Side-chain replacements in a nanobody against a bacterial HMA domain

The surface covered by this nanobody was mostly helical: two helical stretches of a bacterial HMA domain-containing protein, bordered by a little loop and strand.

Target sequence: MAQVKKVTLNIQGMHCNSCASGIQMVLQSTDGVLNASANYDAKKGEVEFDEERTNIDAILKAIEQLGYKAMPQ

Starting nanobody: EVQLLESGGGEVQPGGSLRLSCAASGFTISGNVMSWYRQAPGKQREWVSTITKTGRTKYAESVKGRFTISRDNAKNTLYLQMSSLRAEDTAVYYCATLRRDDDDDDGERKMYWGQGTLVTVKP

A model of the two together, with the target as the first chain:
């Protein structure tokens, strides 16, 4: 059984809806991420992940490699 | 140069099926993450499905069990098989990938989009 965690992220640096789509694509392509979304208007992301395969630091790093800043809420 | 060209959209009755294609050029889809998005009139573009570099597939809750993403590496083409279509599936469907847009390793990754293909599910 996976140890699933759900975390809300505050995301800075998004300047359009396409930015949210890119964040979502990166998170959905990350091993261990089960579900992810990003919302430009709210400046937030949500991620559901398997702690046995990934961790919050790896997820934050993936977002930061796109040029954004993300922090757990 | 990266190009994505969607096709296969059209009108369909509720409960019907449709397969969308996205022909890619300028890169190899097997080495890249590929996604489908859709946008209904007056709404924000929403994520539908992703196939990862390793071939794993993921779906939005609203389409799980009804849509299947796949790819044909020999044809460099991404597919979205849609079944059990509903009125709320009516939208322009886009394929997308995330790539650096220049030869510079320090280049920013950007989303590349096709022009979209319209799917209309009649009420």

Numbering runs sequentially along each chain and follows no antibody scheme. On the target, one stretch supplied N17, S18, S21, G22, Q24, M25, V26, Q28 and S29, and the other supplied E64, Q65 and L66. V33, L34, D41 and G67 completed the site.

All structures and binding outcomes here were computed, and none was measured. At each step, a script made one or two replacements in the template, meaning the best design so far. The first template was the starting nanobody, which could not be placed reliably on the target.

1. The first step combined S35→I in CDR1 with T97→I in CDR3, exchanging small hydroxyl-bearing side chains for branched hydrocarbon ones. Neither old residue had assignable contacts. Carrying the pair, the modelled complex appeared less stable than the template. The variant had no dependable pose to explain the loss, and it was dropped.

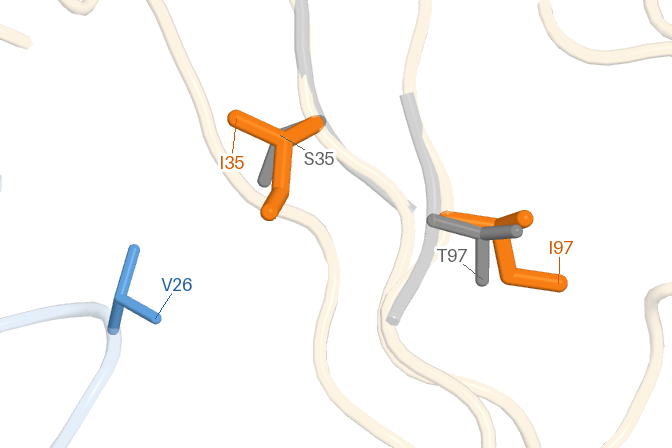
Binder S35→I and T97→I near target V26, with the old binder overlaid on the new pose; in close-ups, old side chains are gray, new ones orange and target residues blue. Throughout, dashed lines are the polar contacts of just the one model drawn; some don't hold up in repeat predictions, and the text doesn't count them.

2. In CDR2, T50→Y introduced an aromatic ring and R56→K exchanged one positive side chain for another. What the old residues touched was unknown. This variant lost predicted affinity. Its position on the target remained uncertain, so neither replacement could be singled out.

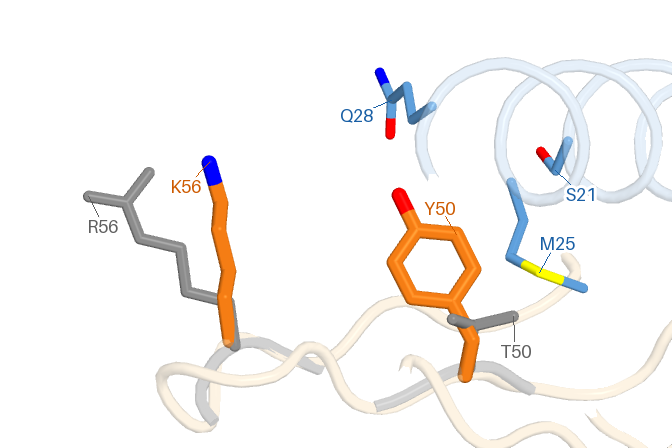
Binder T50→Y and R56→K near target S21, M25 and Q28, with the old binder overlaid on the new pose.

3. Next came A96→V and M111→H, at two CDR3 positions with no established partners. Together they tended to worsen predicted binding. Valine added bulk and histidine put a polar ring in place of a flexible nonpolar chain, but no trustworthy structure showed which mattered.

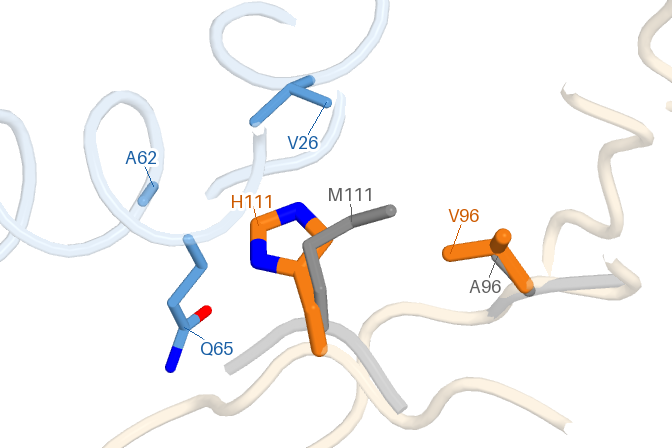
Binder A96→V and M111→H near target V26, A62 and Q65, with the old binder overlaid on the new pose.

4. R56→L in CDR2 and R109→L in CDR3 removed two positive charges whose surroundings were unresolved. When they were introduced, the predicted complex was weaker. The added hydrophobic surface did not settle the binder into a pose, and the template stayed as it was.

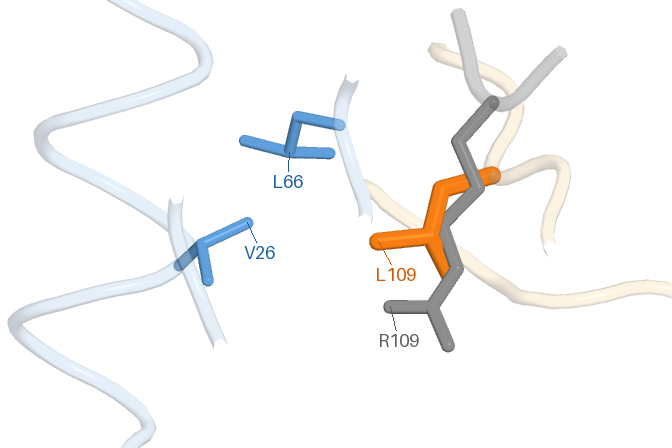
Binder R109→L beside target V26 and L66.

5. E108→W and R109→I turned two oppositely charged CDR3 neighbours, again without assignable contacts, into large hydrophobic residues. With both present, the binder's grip on the target was expected to stay about the same. Placement was still doubtful, and two neutral changes could not be told from two that cancelled. Neither was kept.

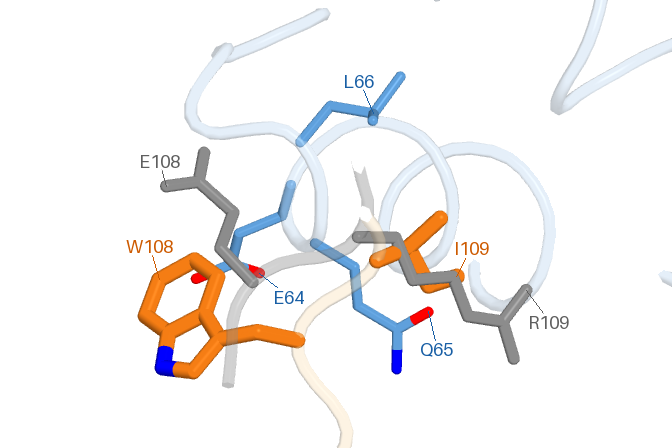
Binder E108→W and R109→I near target E64, Q65 and L66, with the old binder overlaid on the new pose.

6. This step tested R56→Y in CDR2 with L98→M in CDR3, where the old contacts were likewise undefined. Computed binding worsened. Without a reliable pose, the cost could not be traced to either the arginine-to-aromatic exchange or the more flexible methionine.

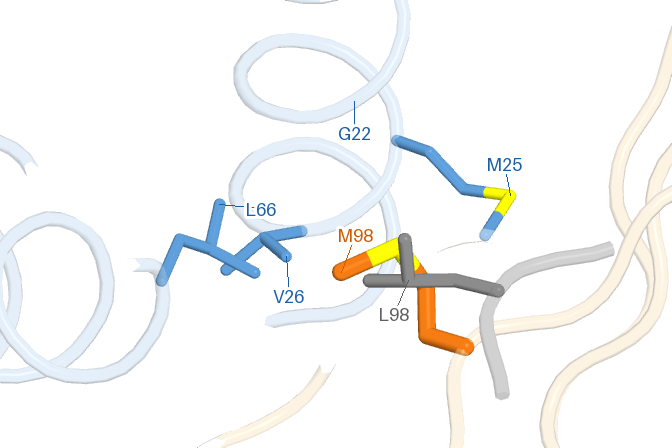
Binder L98→M among target G22, M25, V26 and L66.

7. E108→Y was made alone, exchanging a CDR3 glutamate with no known partner for an uncharged aromatic residue. Carrying it, the modelled complex appeared more stable than the template. The binder now took a defined pose, with Y108 lying against target Q65, L66 and G67. The ring probably offered a broad face to this helix end, and removing a negative charge near target E64 may also have helped. This variant became the template.

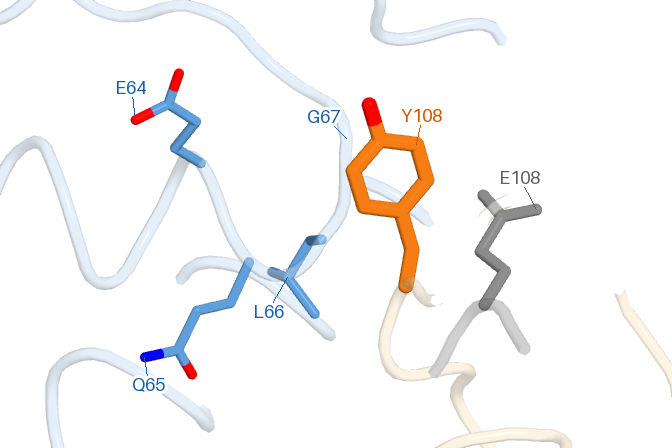
Binder E108→Y beside target E64, Q65, L66 and G67.

8. K58→F in CDR2 was paired with Y108→N. K58 had rested on target Q28 and hydrogen-bonded to the backbone of target Q28 and V33, while Y108 had covered target Q65, L66 and G67. The variant lost a great deal of predicted affinity and could no longer be placed reliably. Phenylalanine's side chain cannot donate those bonds and asparagine lacks a ring, so two separate parts of the interface may have suffered at once.

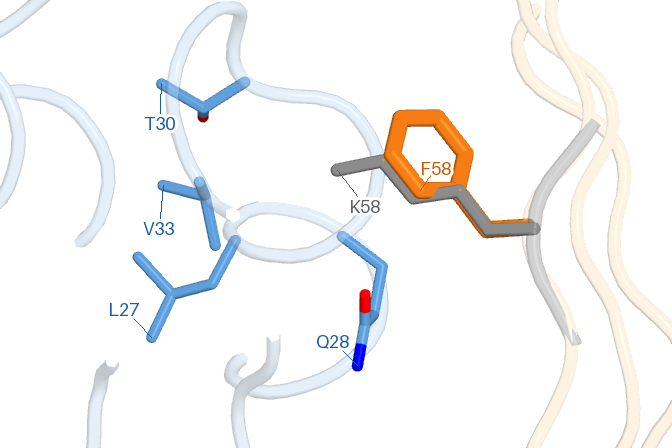
Binder K58→F near target L27, Q28, T30 and V33, overlaid on the template's pose.

9. Y108→E and R109→P came next. Y108 had lain on target Q65, L66 and G67, and R109 had hydrogen-bonded to target Q65 through both backbone and side chain. The pair tended to worsen predicted binding. E108 only grazed target L66, P109 leaned on that same leucine without bonding to Q65, and binder L98 lost its contact with target M25. Both the missing ring and proline, which restricts the backbone and has no amide hydrogen, were plausible causes.

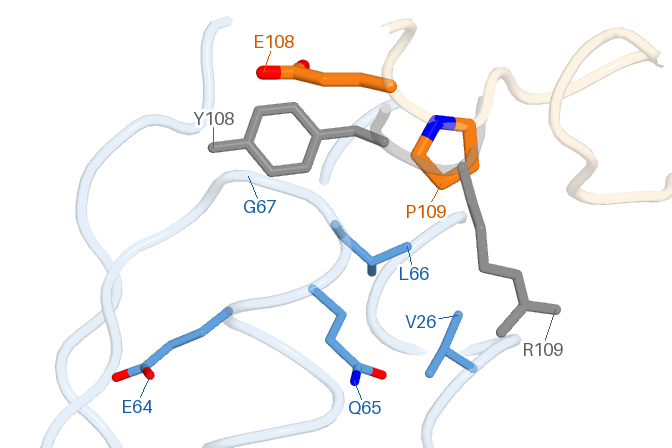
Binder Y108→E and R109→P with target V26 and E64 through G67.

10. T28→R altered a CDR1 residue with no consistent target contact, while Y108→D removed the ring from target Q65, L66 and G67. When both were introduced, the predicted complex was much weaker, and its pose became uncertain. A short acidic side chain seemed a poor substitute for tyrosine, in line with step 7, although the new arginine could have contributed.

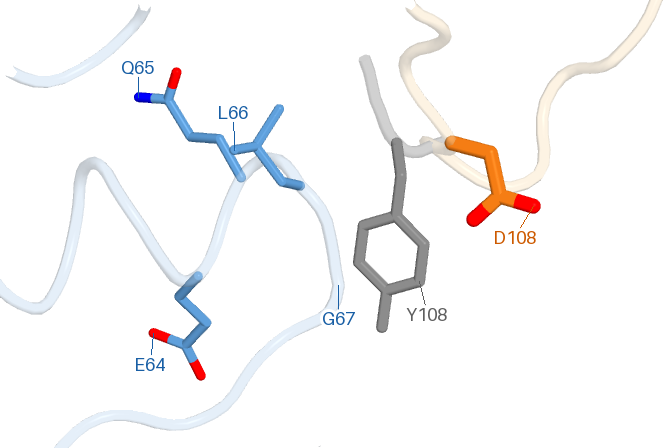
Binder Y108→D near target E64 through G67, overlaid on the template's pose.

11. T52→H in CDR2 accompanied R109→W. T52 had touched target S29, and R109 had made its hydrogen bonds to target Q65. With these replacements present, the binder's hold was expected to loosen sharply. No dependable pose remained. Either ring might have crowded its neighbours, but there were no contacts to confirm this.

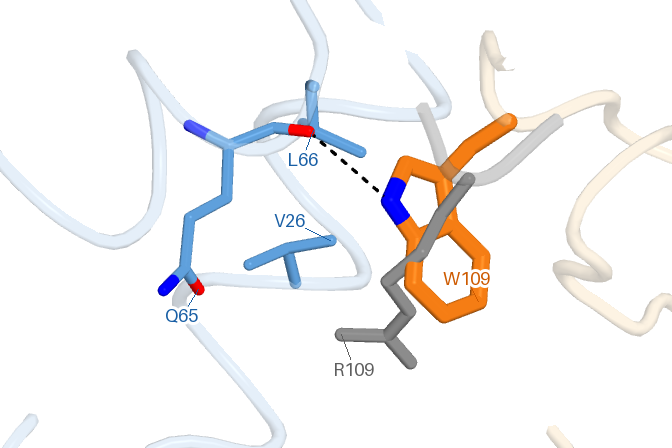
Binder R109→W beside target V26, Q65 and L66.

12. This step examined K58→T with T97→W. K58 had reached the backbone of target Q28 and V33, whereas T97 had only brushed target M25. Computed binding worsened greatly, and the binder's placement was lost. Threonine was probably too short for lysine's bonds, and tryptophan may have been too large for the base of CDR3. The two effects could not be separated.

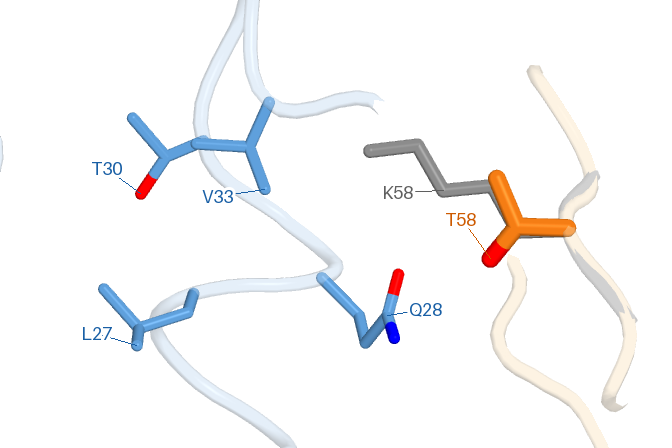
Binder K58→T near target L27, Q28, T30 and V33, overlaid on the template's pose.

13. Y108→E was tried with R109→L, changing the ring on target Q65, L66 and G67 and the arginine bonded to target Q65. Carrying both, the modelled complex appeared less stable than the template. E108 made only glancing contact, while L109 kept the backbone bond and lay against Q65. Binder T50 gained contact with target Q28 and binder R100 bonded to target Q65, but binder L98 left target L66. The gains apparently did not make up for the lost packing.

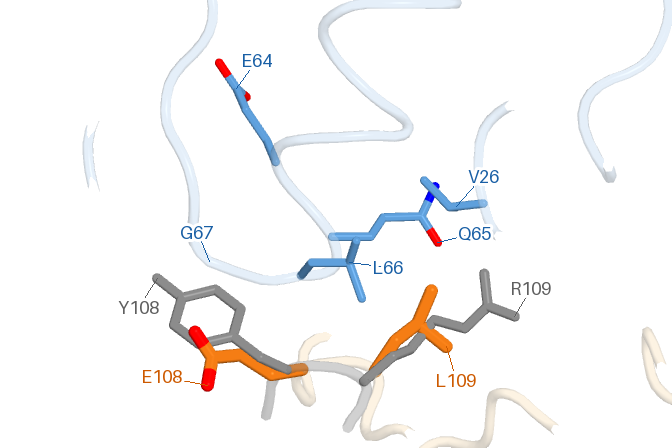
Binder Y108→E and R109→L with target V26 and E64 through G67.

14. R109→L was then paired with I29→V in CDR1. I29 had no lasting target contact, and R109 had held target Q65 by backbone and side chain. This variant gained predicted affinity. V29 also made no regular contact, L109 preserved the backbone bond and packed against Q65, and binder R100 again formed a hydrogen bond to Q65. Leucine may have supplied packing while R100 took over the polar role, though a contribution from V29 was not excluded. The contrast with step 13 pointed again to Y108. Both replacements entered the template.

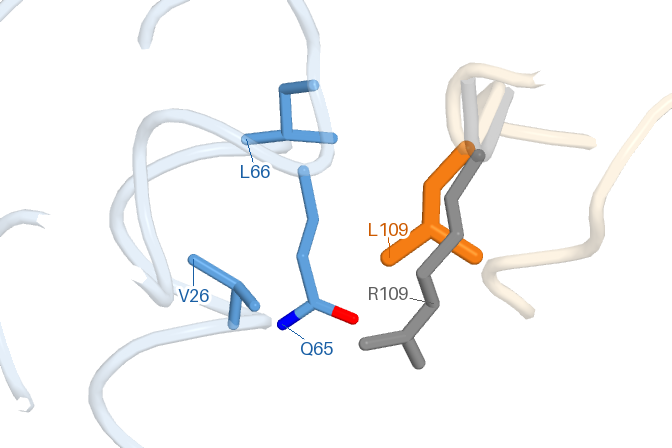
Binder R109→L beside target V26, Q65 and L66.

15. Next were K58→L and M111→I. K58 had touched target Q28 and bonded to the backbone of target Q28 and V33, and M111 had lain across target S21, G22 and M25. The pair tended to improve predicted binding. L58 kept only the packing on Q28, and I111 touched S21 and M25. Binder Y37 gained a hydrogen bond to target Q24, and binder T50 both bonded to and rested on target Q28. Binder T52 left target S29, and binder R56 no longer sat near the like-charged target R53. A small resettling of the interface, with less repulsion, may have outweighed the lost bonds. Both replacements were carried forward, with the credit undivided.

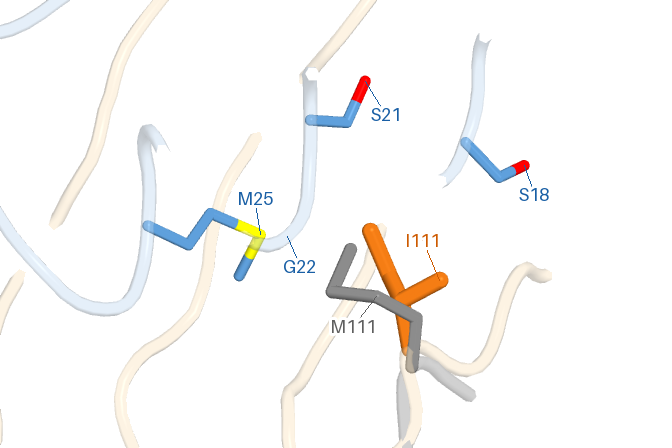
Binder M111→I beside target S18, S21, G22 and M25.

16. V33→Y was made alone in the binder's CDR1, where valine had sat against target M25. When it was introduced, the predicted complex was far weaker and had no reliable pose. The likeliest reading was that the space beside M25 suited a compact side chain and could not take a tyrosine ring.

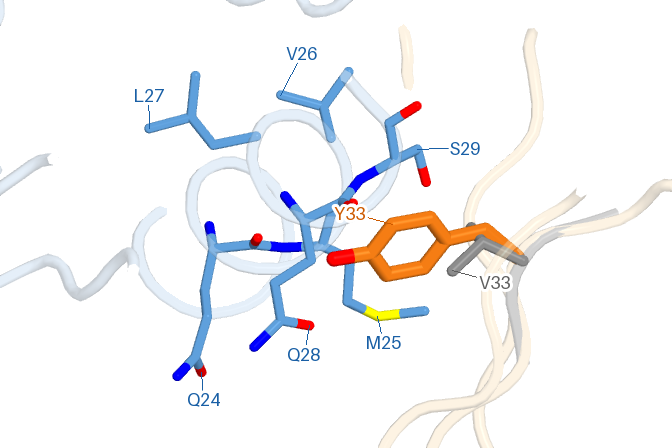
Binder V33→Y near target Q24 through S29, overlaid on the template's pose.

17. M34→I in CDR1 came with L98→S in CDR3. M34 had scarcely reached target M25, while L98 had pressed against target M25 and V26. With both replacements present, the binder's hold was expected to loosen greatly. I34 made no consistent contact, and S98 touched M25 but not V26. Binder L109 gained target L66, and binder I111 gained target S18 and G22. However, binder Y37 lost its bond to target Q24, and binder A96 and Y108 came away from target M25 and Q65, respectively. Small, polar serine probably left a hydrophobic patch poorly covered, though I34 may also have disturbed the fold.

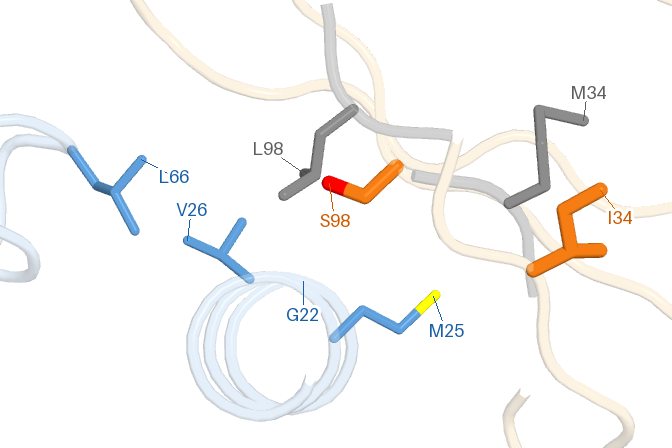
Binder M34→I and L98→S with target G22, M25, V26 and L66.

18. This step concerned R56→W and L98→A. R56 had hydrogen-bonded to the backbone of target V33, and L98 had covered target M25 and V26. Computed binding worsened severely, leaving no trustworthy pose. Alanine was nonpolar but perhaps too short to fill leucine's place, and exchanging arginine for a bulky ring may have added to the cost.

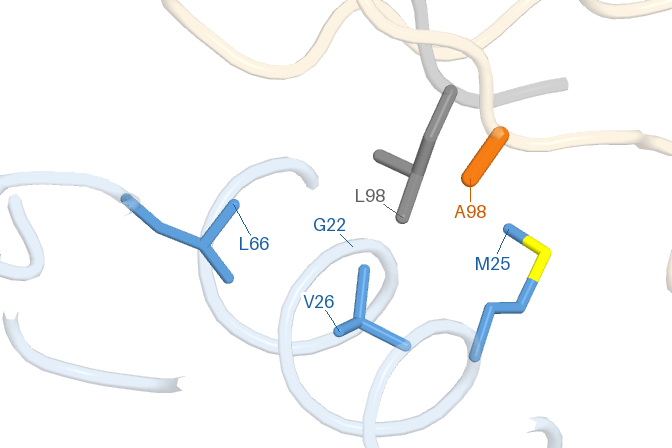
Binder L98→A among target G22, M25, V26 and L66.

19. L98→F, on its own, enlarged the residue that had rested on target M25 and V26. Carrying it, the modelled complex appeared far less stable than the template, and the binder could not be placed with confidence. Since phenylalanine is also hydrophobic, the result suggested that this position depended on leucine's size and shape as well.

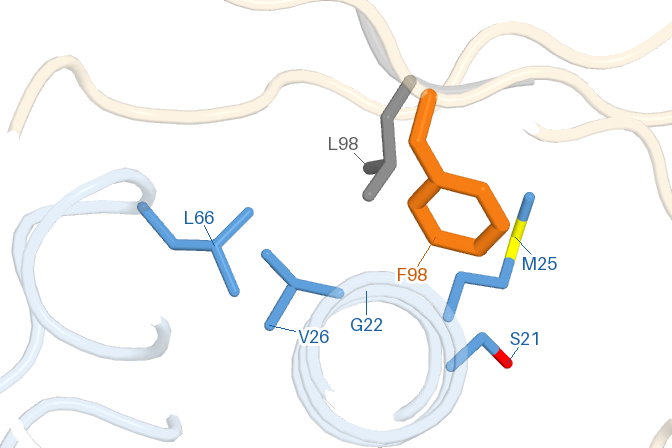
Binder L98→F near target S21, G22, M25, V26 and L66, overlaid on the template's pose.

The best design overall was the template from step 15, carrying I29→V, K58→L, E108→Y, R109→L and M111→I. Its predicted binding was far better than that of the starting nanobody, and its interface was modelled with moderate confidence.

Final nanobody: EVQLLESGGGEVQPGGSLRLSCAASGFTVSGNVMSWYRQAPGKQREWVSTITKTGRTLYAESVKGRFTISRDNAKNTLYLQMSSLRAEDTAVYYCATLRRDDDDDDGYLKIYWGQGTLVTVKP

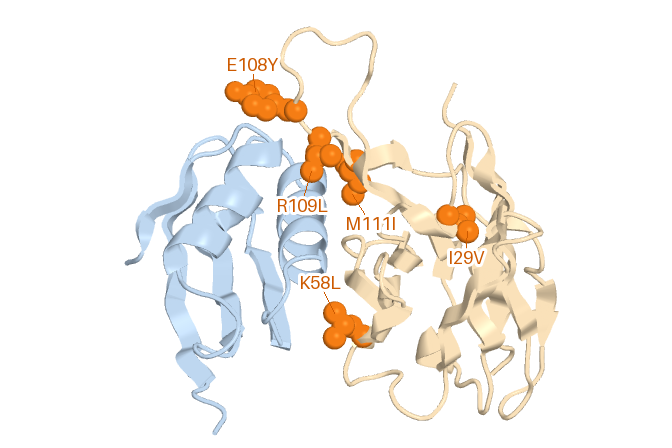
The whole final complex, with the target pale blue, the binder pale orange and side chains that differ from the start as orange spheres.

The predictions favored a binder that surrounded target M25 with small or aliphatic side chains: V33, S35, A96, L98 and I111, with L98 also reaching target V26. Around this centre, they favored hydrogen bonds and packing with the target's polar residues. The binder's framework aromatics took part, with Y37 meeting target S21 and Q24, W47 meeting Q24 and Q28, and W113 meeting S18 and S21. In CDR2, T50 and L58 engaged target Q28, and R56 bonded to the backbone of target V33.

At target Q65, L66 and G67, the predictions favored tyrosine at binder position 108, the only gain isolated to one replacement, next to a residue at 109 that kept the backbone bond to Q65. Leucine served there, although it, like V29, L58 and I111, earned its place only as part of a pair.

The clearest things to avoid were aromatic rings beside target M25, namely tyrosine at binder position 33 and phenylalanine at 98. With less certainty, because the replacements came in pairs, the predictions also disfavored shrinking binder L98, replacing binder R56, putting an acidic or small polar residue at 108, and putting proline or tryptophan at 109.